# Fitting a minibinder to a Paenibacillus DinB-like protein

The binder covers a patch of helices and loops on a DinB-like domain-containing protein from Paenibacillus. This surface offers nonpolar side chains, exposed backbone groups and an acidic edge.

Target sequence: MTYDTVSVIWDTIQERFYNMIQELTDDELSYGVGSATIGYMIRHNAEVEFLFADWYFGQELPADVEIRTSRGPSGDPNRYTSILEMLQLIQHSQDHIRQAMCTLPEQAWHVPMKSPMGTITPLQAVGRLLYHTSLHAGQIAFILKHTNPASISAKQQRSAPATLH

Starting 76-residue minibinder: GMSREEIKRRIRRALERLEERGELSSANRNKVANWRWLFDRGDFEALEFFARRALSRFRYRPELFRELREVMRRYE

Predicted complex (target, then binder):
Amino acid sequence: MTYDTVSVIWDTIQERFYNMIQELTDDELSYGVGSATIGYMIRHNAEVEFLFADWYFGQELPADVEIRTSRGPSGDPNRYTSILEMLQLIQHSQDHIRQAMCTLPEQAWHVPMKSPMGTITPLQAVGRLLYHTSLHAGQIAFILKHTNPASISAKQQRSAPATLH
Amino acid sequence: GMSREEIKRRIRRALERLEERGELSSANRNKVANWRWLFDRGDFEALEFFARRALSRFRYRPELFRELREVMRRYE
Repeated sequence: MTYDTVSVIWDTIQERFYNMIQELTDDELSYGVGSATIGYMIRHNAEVEFLFADWYFGQELPADVEIRTSRGPSGDPNRYTSILEMLQLIQHSQDHIRQAMCTLPEQAWHVPMKSPMGTITPLQAVGRLLYHTSLHAGQIAFILKHTNPASISAKQQRSAPATLH
Repeated sequence: GMSREEIKRRIRRALERLEERGELSSANRNKVANWRWLFDRGDFEALEFFARRALSRFRYRPELFRELREVMRRYE
């Protein structure tokens, strides 16, 4: 079954992403460039999962989910700075898309579906979601590495040979 | 009763009427466009699954989609 194979790959990537997000603080969610913050990236990742569930899996947005990030990062860079809220949102979007995948009939996995983002199959849509999550994970890791000099200094104190030397 | 070709013609007409309604939200227009796409491809099993999943939801205003739901019941 297509879902059984896909879920193994999905879980491998999503568990790694979730574990990285668990390590973040409220302050770190405001890191980034202007409105393109870590908090924005986490929010956007979850919103794309809700949208793709609707577009490609026929599972409509939950009534309590608002799409805020479709036009890109904008506004107050502190808009998305609660790690507790972000973890709850990630859990909600993951539960939602997983239900959409596990309830999809086998033949429907290969039927092209149209959306504002193009015409692809649900199987291809999973590939795009995994790429999108991994892209933001890379962006988040890069921002963290280059924004917190105190964390870098603490690592240098503990492991001097790991620096320039 | 009604032939399969007559049922298909009625499904298409119901979809066309939905496409012409000016009060559909963007999300509803996208769903109707997909159902029309599935119909045109002959993917009627997928059409039934996706349309029934959406039509069971409160937010799609059941009164607007009543004709499509009735016609699809006869297709079974």

All structures and binding outcomes here are computed, not measured. Each trial modifies the current lead, initially the starting design, and is compared with it. Residues belong to the binder unless marked as the target's.

## Helix 3 and its flanking contacts

Does R53Y+R57L help or hurt?

Prediction: It hurts greatly. Arg53 in helix 3 hydrogen-bonds to the target's Thr103 and Phe57 backbone, while loop residue Arg57 lies against target Glu60. The variant has no reliable pose. Removing two positive charges near an acidic edge may be responsible.

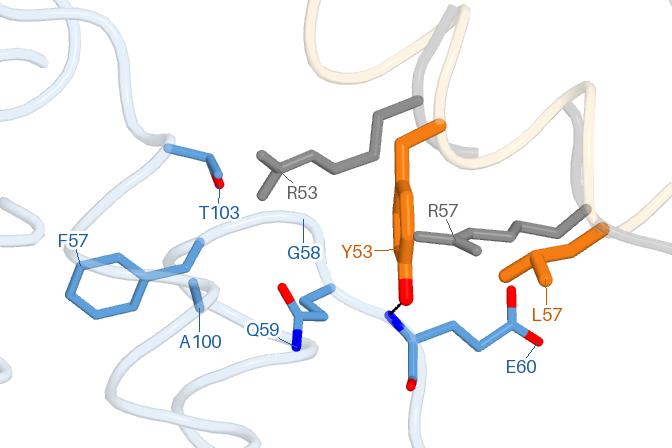
R53Y+R57L near target Phe57, Glu60 and Thr103, with old side chains gray, new ones orange and target residues blue. Dashes in these pictures mark polar contacts in a single prediction; some don't hold up in repeat predictions, and the text doesn't count them.

Is N34Y+F50E+Y60N a better binder, a worse binder or equivalent?

Prediction: A far worse binder, with its placement unresolved. Asn34 in helix 2 hydrogen-bonds to the backbone of target Lys114, Phe50 nestles among target Phe57, Leu104 and Met113, and Tyr60 touches target Glu60. Putting a charge in Phe50's nonpolar site is probably costly, though its effect is not isolated.

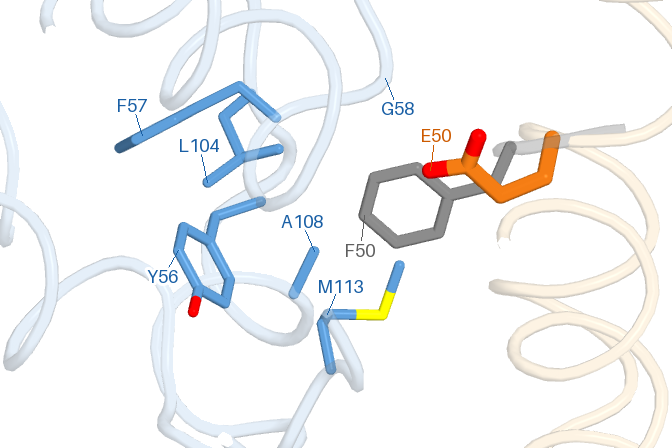
F50E laid onto the earlier pose, among target Phe57, Leu104 and Met113.

Suppose N30I+R53Y+R57F were present. Would this become a poorer binder?

Prediction: Yes, a much poorer one, without a dependable pose. Asn30 only grazes target Trp55 and Pro116. Both arginines are again replaced by uncharged residues, suggesting that hydrophobic bulk is a poor stand-in for at least one of them.

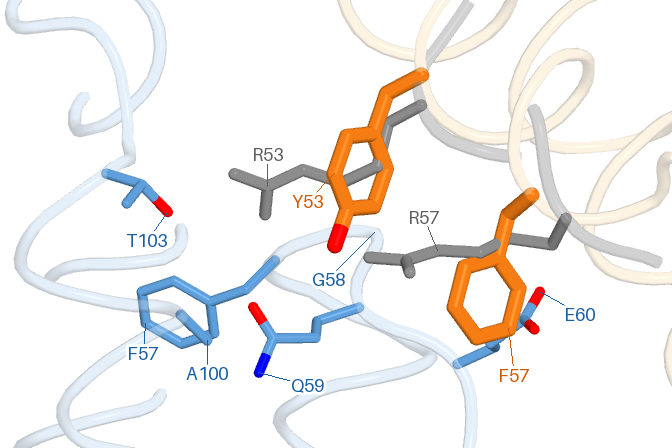
R53Y+R57F laid onto the earlier pose, near target Phe57, Glu60 and Thr103.

Does F49W+R53N+Y60A help or hurt?

Prediction: It hurts, and the new contacts are uncertain. Phe49 in helix 3 rests on target Leu104 and Pro105. Tryptophan may fit awkwardly there, asparagine may fall short of Arg53's partners, and alanine removes the ring beside target Glu60.

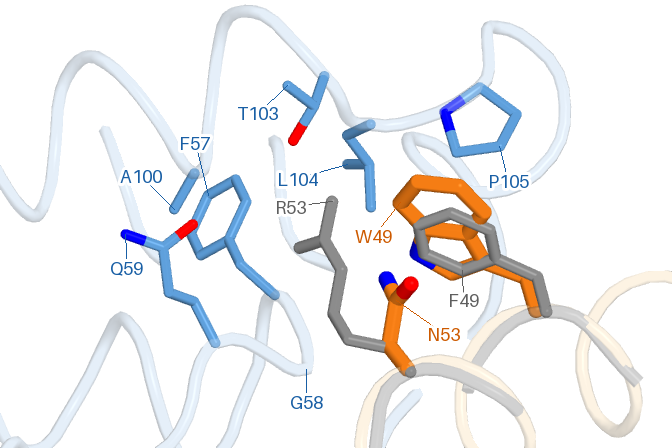
F49W+R53N near target Phe57, Thr103, Leu104 and Pro105.

Evaluate F49A+F50L: better binder, worse binder or equivalent?

Prediction: A far worse binder, lacking a convincing pose. The neighboring phenylalanines cover the surface around target Leu104. Both replacements stay nonpolar, so size and shape seem to matter beyond hydrophobicity alone.

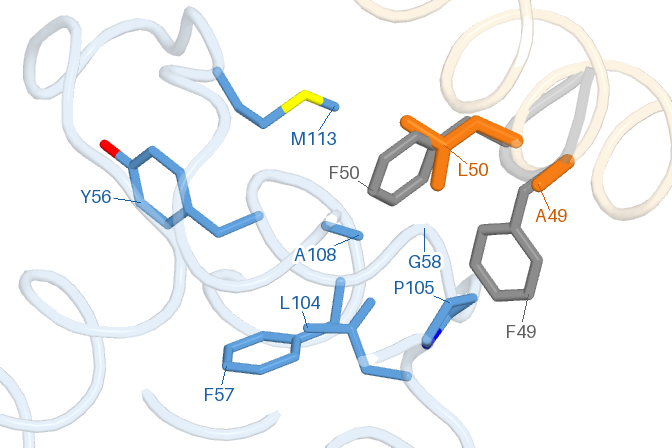
F49A+F50L laid onto the earlier pose, near target Leu104, Pro105 and Met113.

With K31G+F49V+F50H, would the design bind more poorly?

Prediction: Yes, far more poorly, with no settled placement. Glycine cannot make Lys31's salt bridge to target Asp54 and may loosen helix 2. Smaller valine and more polar histidine probably cover the nonpolar patch less well than the phenylalanines.

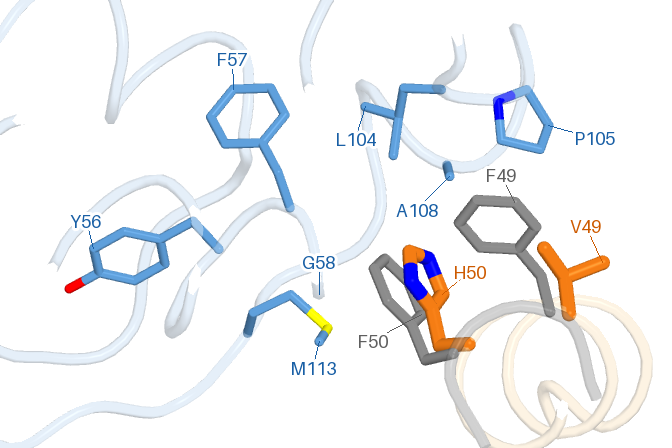
F49V+F50H laid onto the earlier pose, near target Phe57, Leu104 and Pro105.

## Helix 2 and its neighbors

Does N28S+W37Y+L38I help or hurt?

Prediction: It hurts, leaving the pose in doubt. Asn28 has no lasting target contact, Trp37 hydrogen-bonds to the backbone of target Pro112 and leans on target Lys114, and Leu38 meets target Met113. Reshaping this face of helix 2 may disturb its fit, but no single substitution can be blamed.

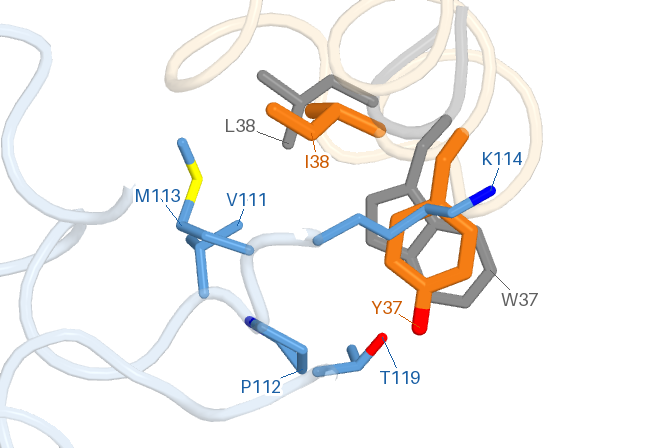
W37Y+L38I beside target Val111, Pro112, Met113 and Lys114.

Evaluate W37Y+D43L: better binder, worse binder or equivalent?

Prediction: A better binder, which becomes the current lead. Tyr37 trades tryptophan's contacts for packing against target Val111. In the adjoining loop, Asp43 scarcely reaches that valine, whereas Leu43 sits against both it and target Gln107. Asn30 and Phe49 gain contacts, while Leu38 leaves target Met113 and Arg53 loses its bond to target Phe57.

Nonpolar cover for the valine plausibly explains the gain. Since W37Y also appears in the preceding trial, its effect may depend on its companions.

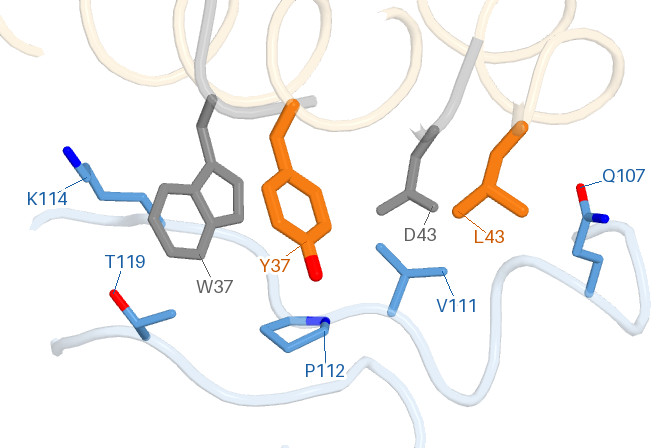
W37Y+D43L near target Gln107, Val111 and Pro112.

Suppose A27E+N30L+F49Y were present. Would this become a poorer binder?

Prediction: No, a better one, and all three substitutions carry forward. Tyr49 keeps phenylalanine's packing and adds hydrogen bonds to the target's Thr103 and Phe57 backbone, a seemingly good use of a hydroxyl-bearing ring. Leu30 retains Asn30's contacts with target Lys114 and Ser115 and adds target Pro116.

Unlike Ala27, Glu27 engages the target, hydrogen-bonding to its Trp55, although it lies near the like charge of target Asp54. The individual contributions cannot be separated.

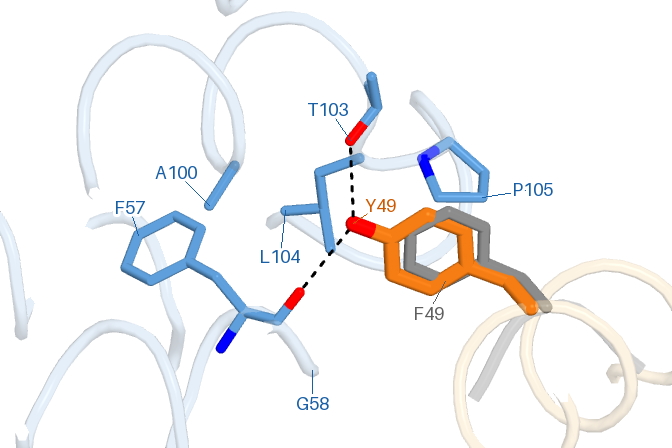
F49Y near target Phe57, Thr103, Leu104 and Pro105.

## The acidic edge and surrounding contacts

Does A51V+R57S+P62T help or hurt?

Prediction: It helps, and the variant becomes the current lead. Ser57 hydrogen-bonds to target Glu60, where arginine merely rests against it, and Ala46 gains contact with target Ala108. A small hydrogen-bond donor may suit this edge. Positions 51 and 62 have no persistent target contact before or after, but could contribute indirectly.

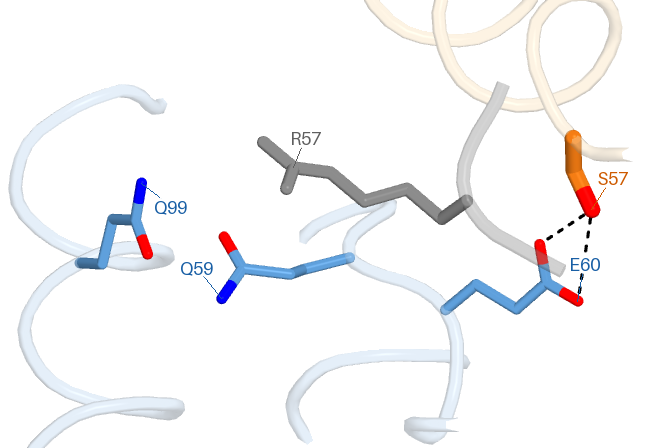
R57S near target Gln59, Glu60 and Gln99.

Is L43K+R53I+R59I a better binder, a worse binder or equivalent?

Prediction: A far worse binder, with no trustworthy pose. In the current lead, Arg53 hydrogen-bonds to the target's Gln59 and Gly58 backbone, and loop residue Arg59 forms a salt bridge with target Glu60. Isoleucine side chains can do neither, and Lys43 brings charge to the spot where leucine covers target Val111. Any of these could contribute.

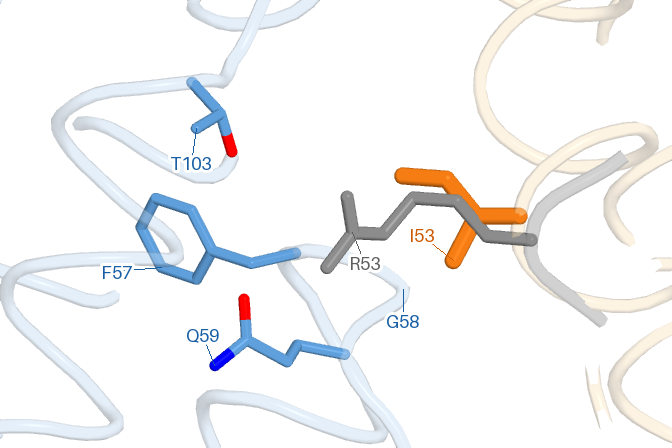
R53I near target Gly58, Gln59 and Thr103.

With N34K+F44Y+R53I, would the design bind more poorly?

Prediction: Yes, far more poorly, and its placement is unclear. Phe44 only brushes target Gln107. Likelier causes are losing Arg53's hydrogen bonds or replacing the compact Asn34, which fits against target Met113 and Lys114, with a long, positive side chain.

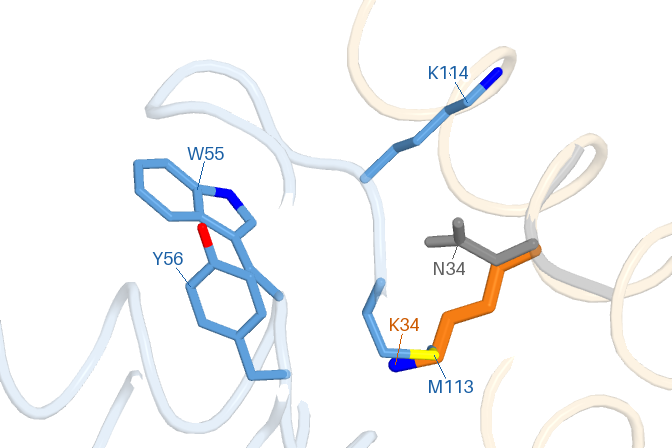
N34K laid onto the earlier pose, near target Trp55, Met113 and Lys114.

## Positions outside the contact surface

Does E48A+F58E+L64A help or hurt?

Prediction: Neither, so the current lead stays. These helix 3 and loop positions make no sustained target contact in either form. Lys31 gains a hydrogen bond to the backbone of target Asp54, and Arg59 a salt bridge to that residue, without evident benefit.

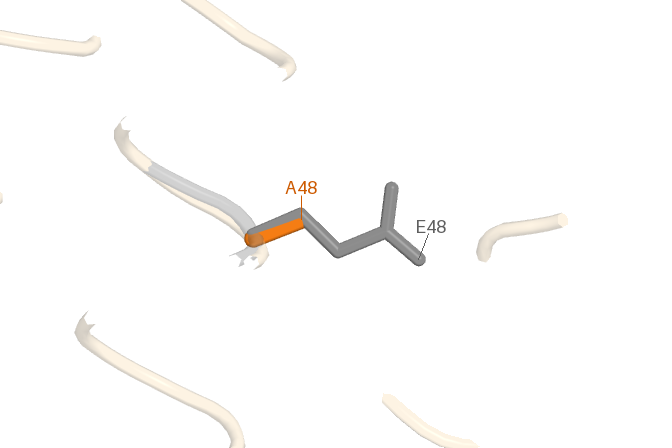
E48A, with no target residue close enough to draw.

Evaluate V71A+E76R: better binder, worse binder or equivalent?

Prediction: Equivalent, and the pair is not kept. Position 71 in helix 4 and position 76 at the chain's end stay off the interface, which may be why even a charge reversal is tolerated.

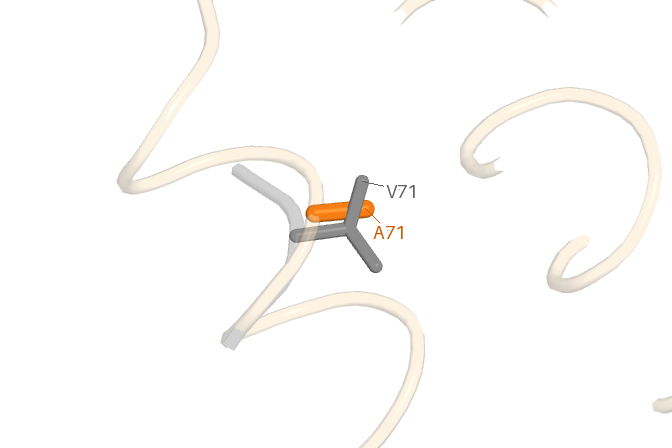
V71A, with no target residue near enough to show.

## The central face of helix 3

Suppose F44P+E45I+Y49R were present. Would this become a poorer binder?

Prediction: Yes, a much poorer one. Arg49 keeps tyrosine's hydrogen-bond partners but loses its packing against target Thr103, Leu104 and Pro105, suggesting that the ring matters. Ile45 still touches target Pro105, but the backbone bonds from positions 45 and 46 to target Gln107 disappear. Pro44, with no stable target contact, may alter the start of the helix.

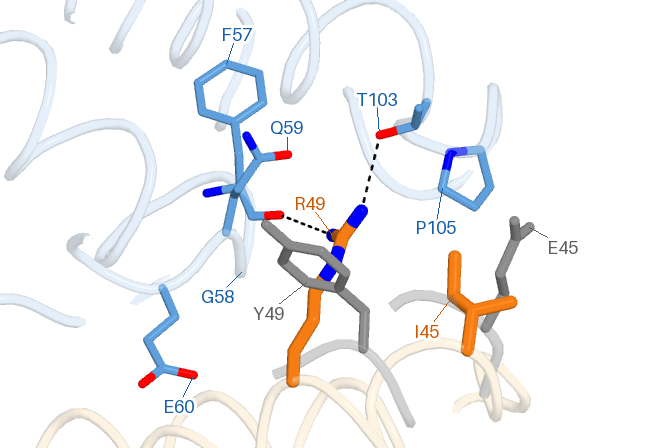
E45I+Y49R near target Phe57, Thr103 and Pro105, with the old binder laid onto the new pose.

Does Y49R+F50G help or hurt?

Prediction: It hurts greatly, and no credible pose emerges. Both rings around target Leu104 are removed, and glycine offers no side chain to target Tyr56, Phe57 or Met113. Lost nonpolar packing is the likely explanation.

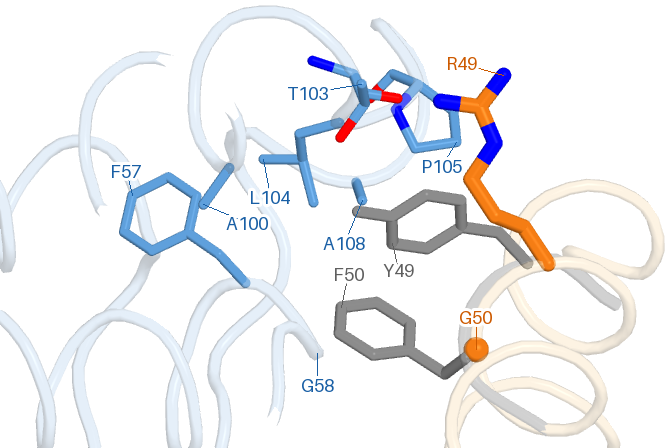
Y49R+F50G laid onto the earlier pose, near target Phe57, Leu104 and Pro105.

## The whole interface

The best design carries A27E+N30L+W37Y+D43L+F49Y+A51V+R57S+P62T. It is predicted to bind far better than the start, through a confidently modelled interface.

Final sequence: GMSREEIKRRIRRALERLEERGELSSENRLKVANWRYLFDRGLFEALEYFVRRALSSFRYRTELFRELREVMRRYE

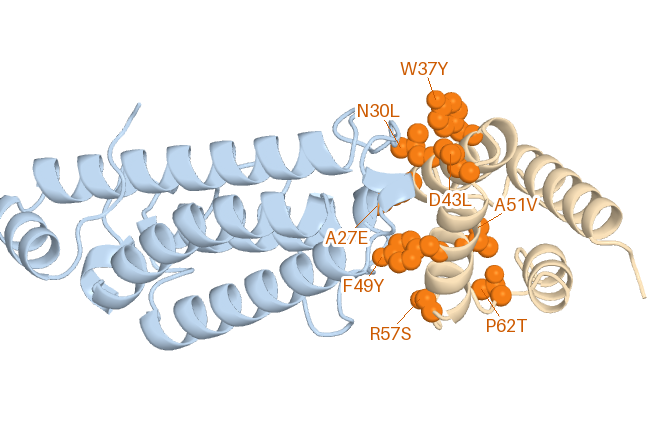
The final complex, with the target pale blue, the binder pale orange and side chains that differ from the start as orange spheres.

The predictions favor an aromatic center, with Phe50 among the target's nonpolar residues and Tyr49 combining packing with hydrogen bonds. Around it, they favor Tyr37, Leu38 and Leu43 covering target Val111, and Leu30 along target Lys114 to Pro116. The favored polar contacts join Glu27 to target Trp55, Lys31 to target Asp54, Asn34 and Arg53 to target backbone, and Ser57 and Arg59 to target Glu60. The backbone at positions 45 and 46 holds target Gln107.

The predictions disfavor small or charged replacements for the central rings, and every variant lacking Arg53 fares worse. Because substitutions are always tested in groups, these preferences for single positions remain inferences.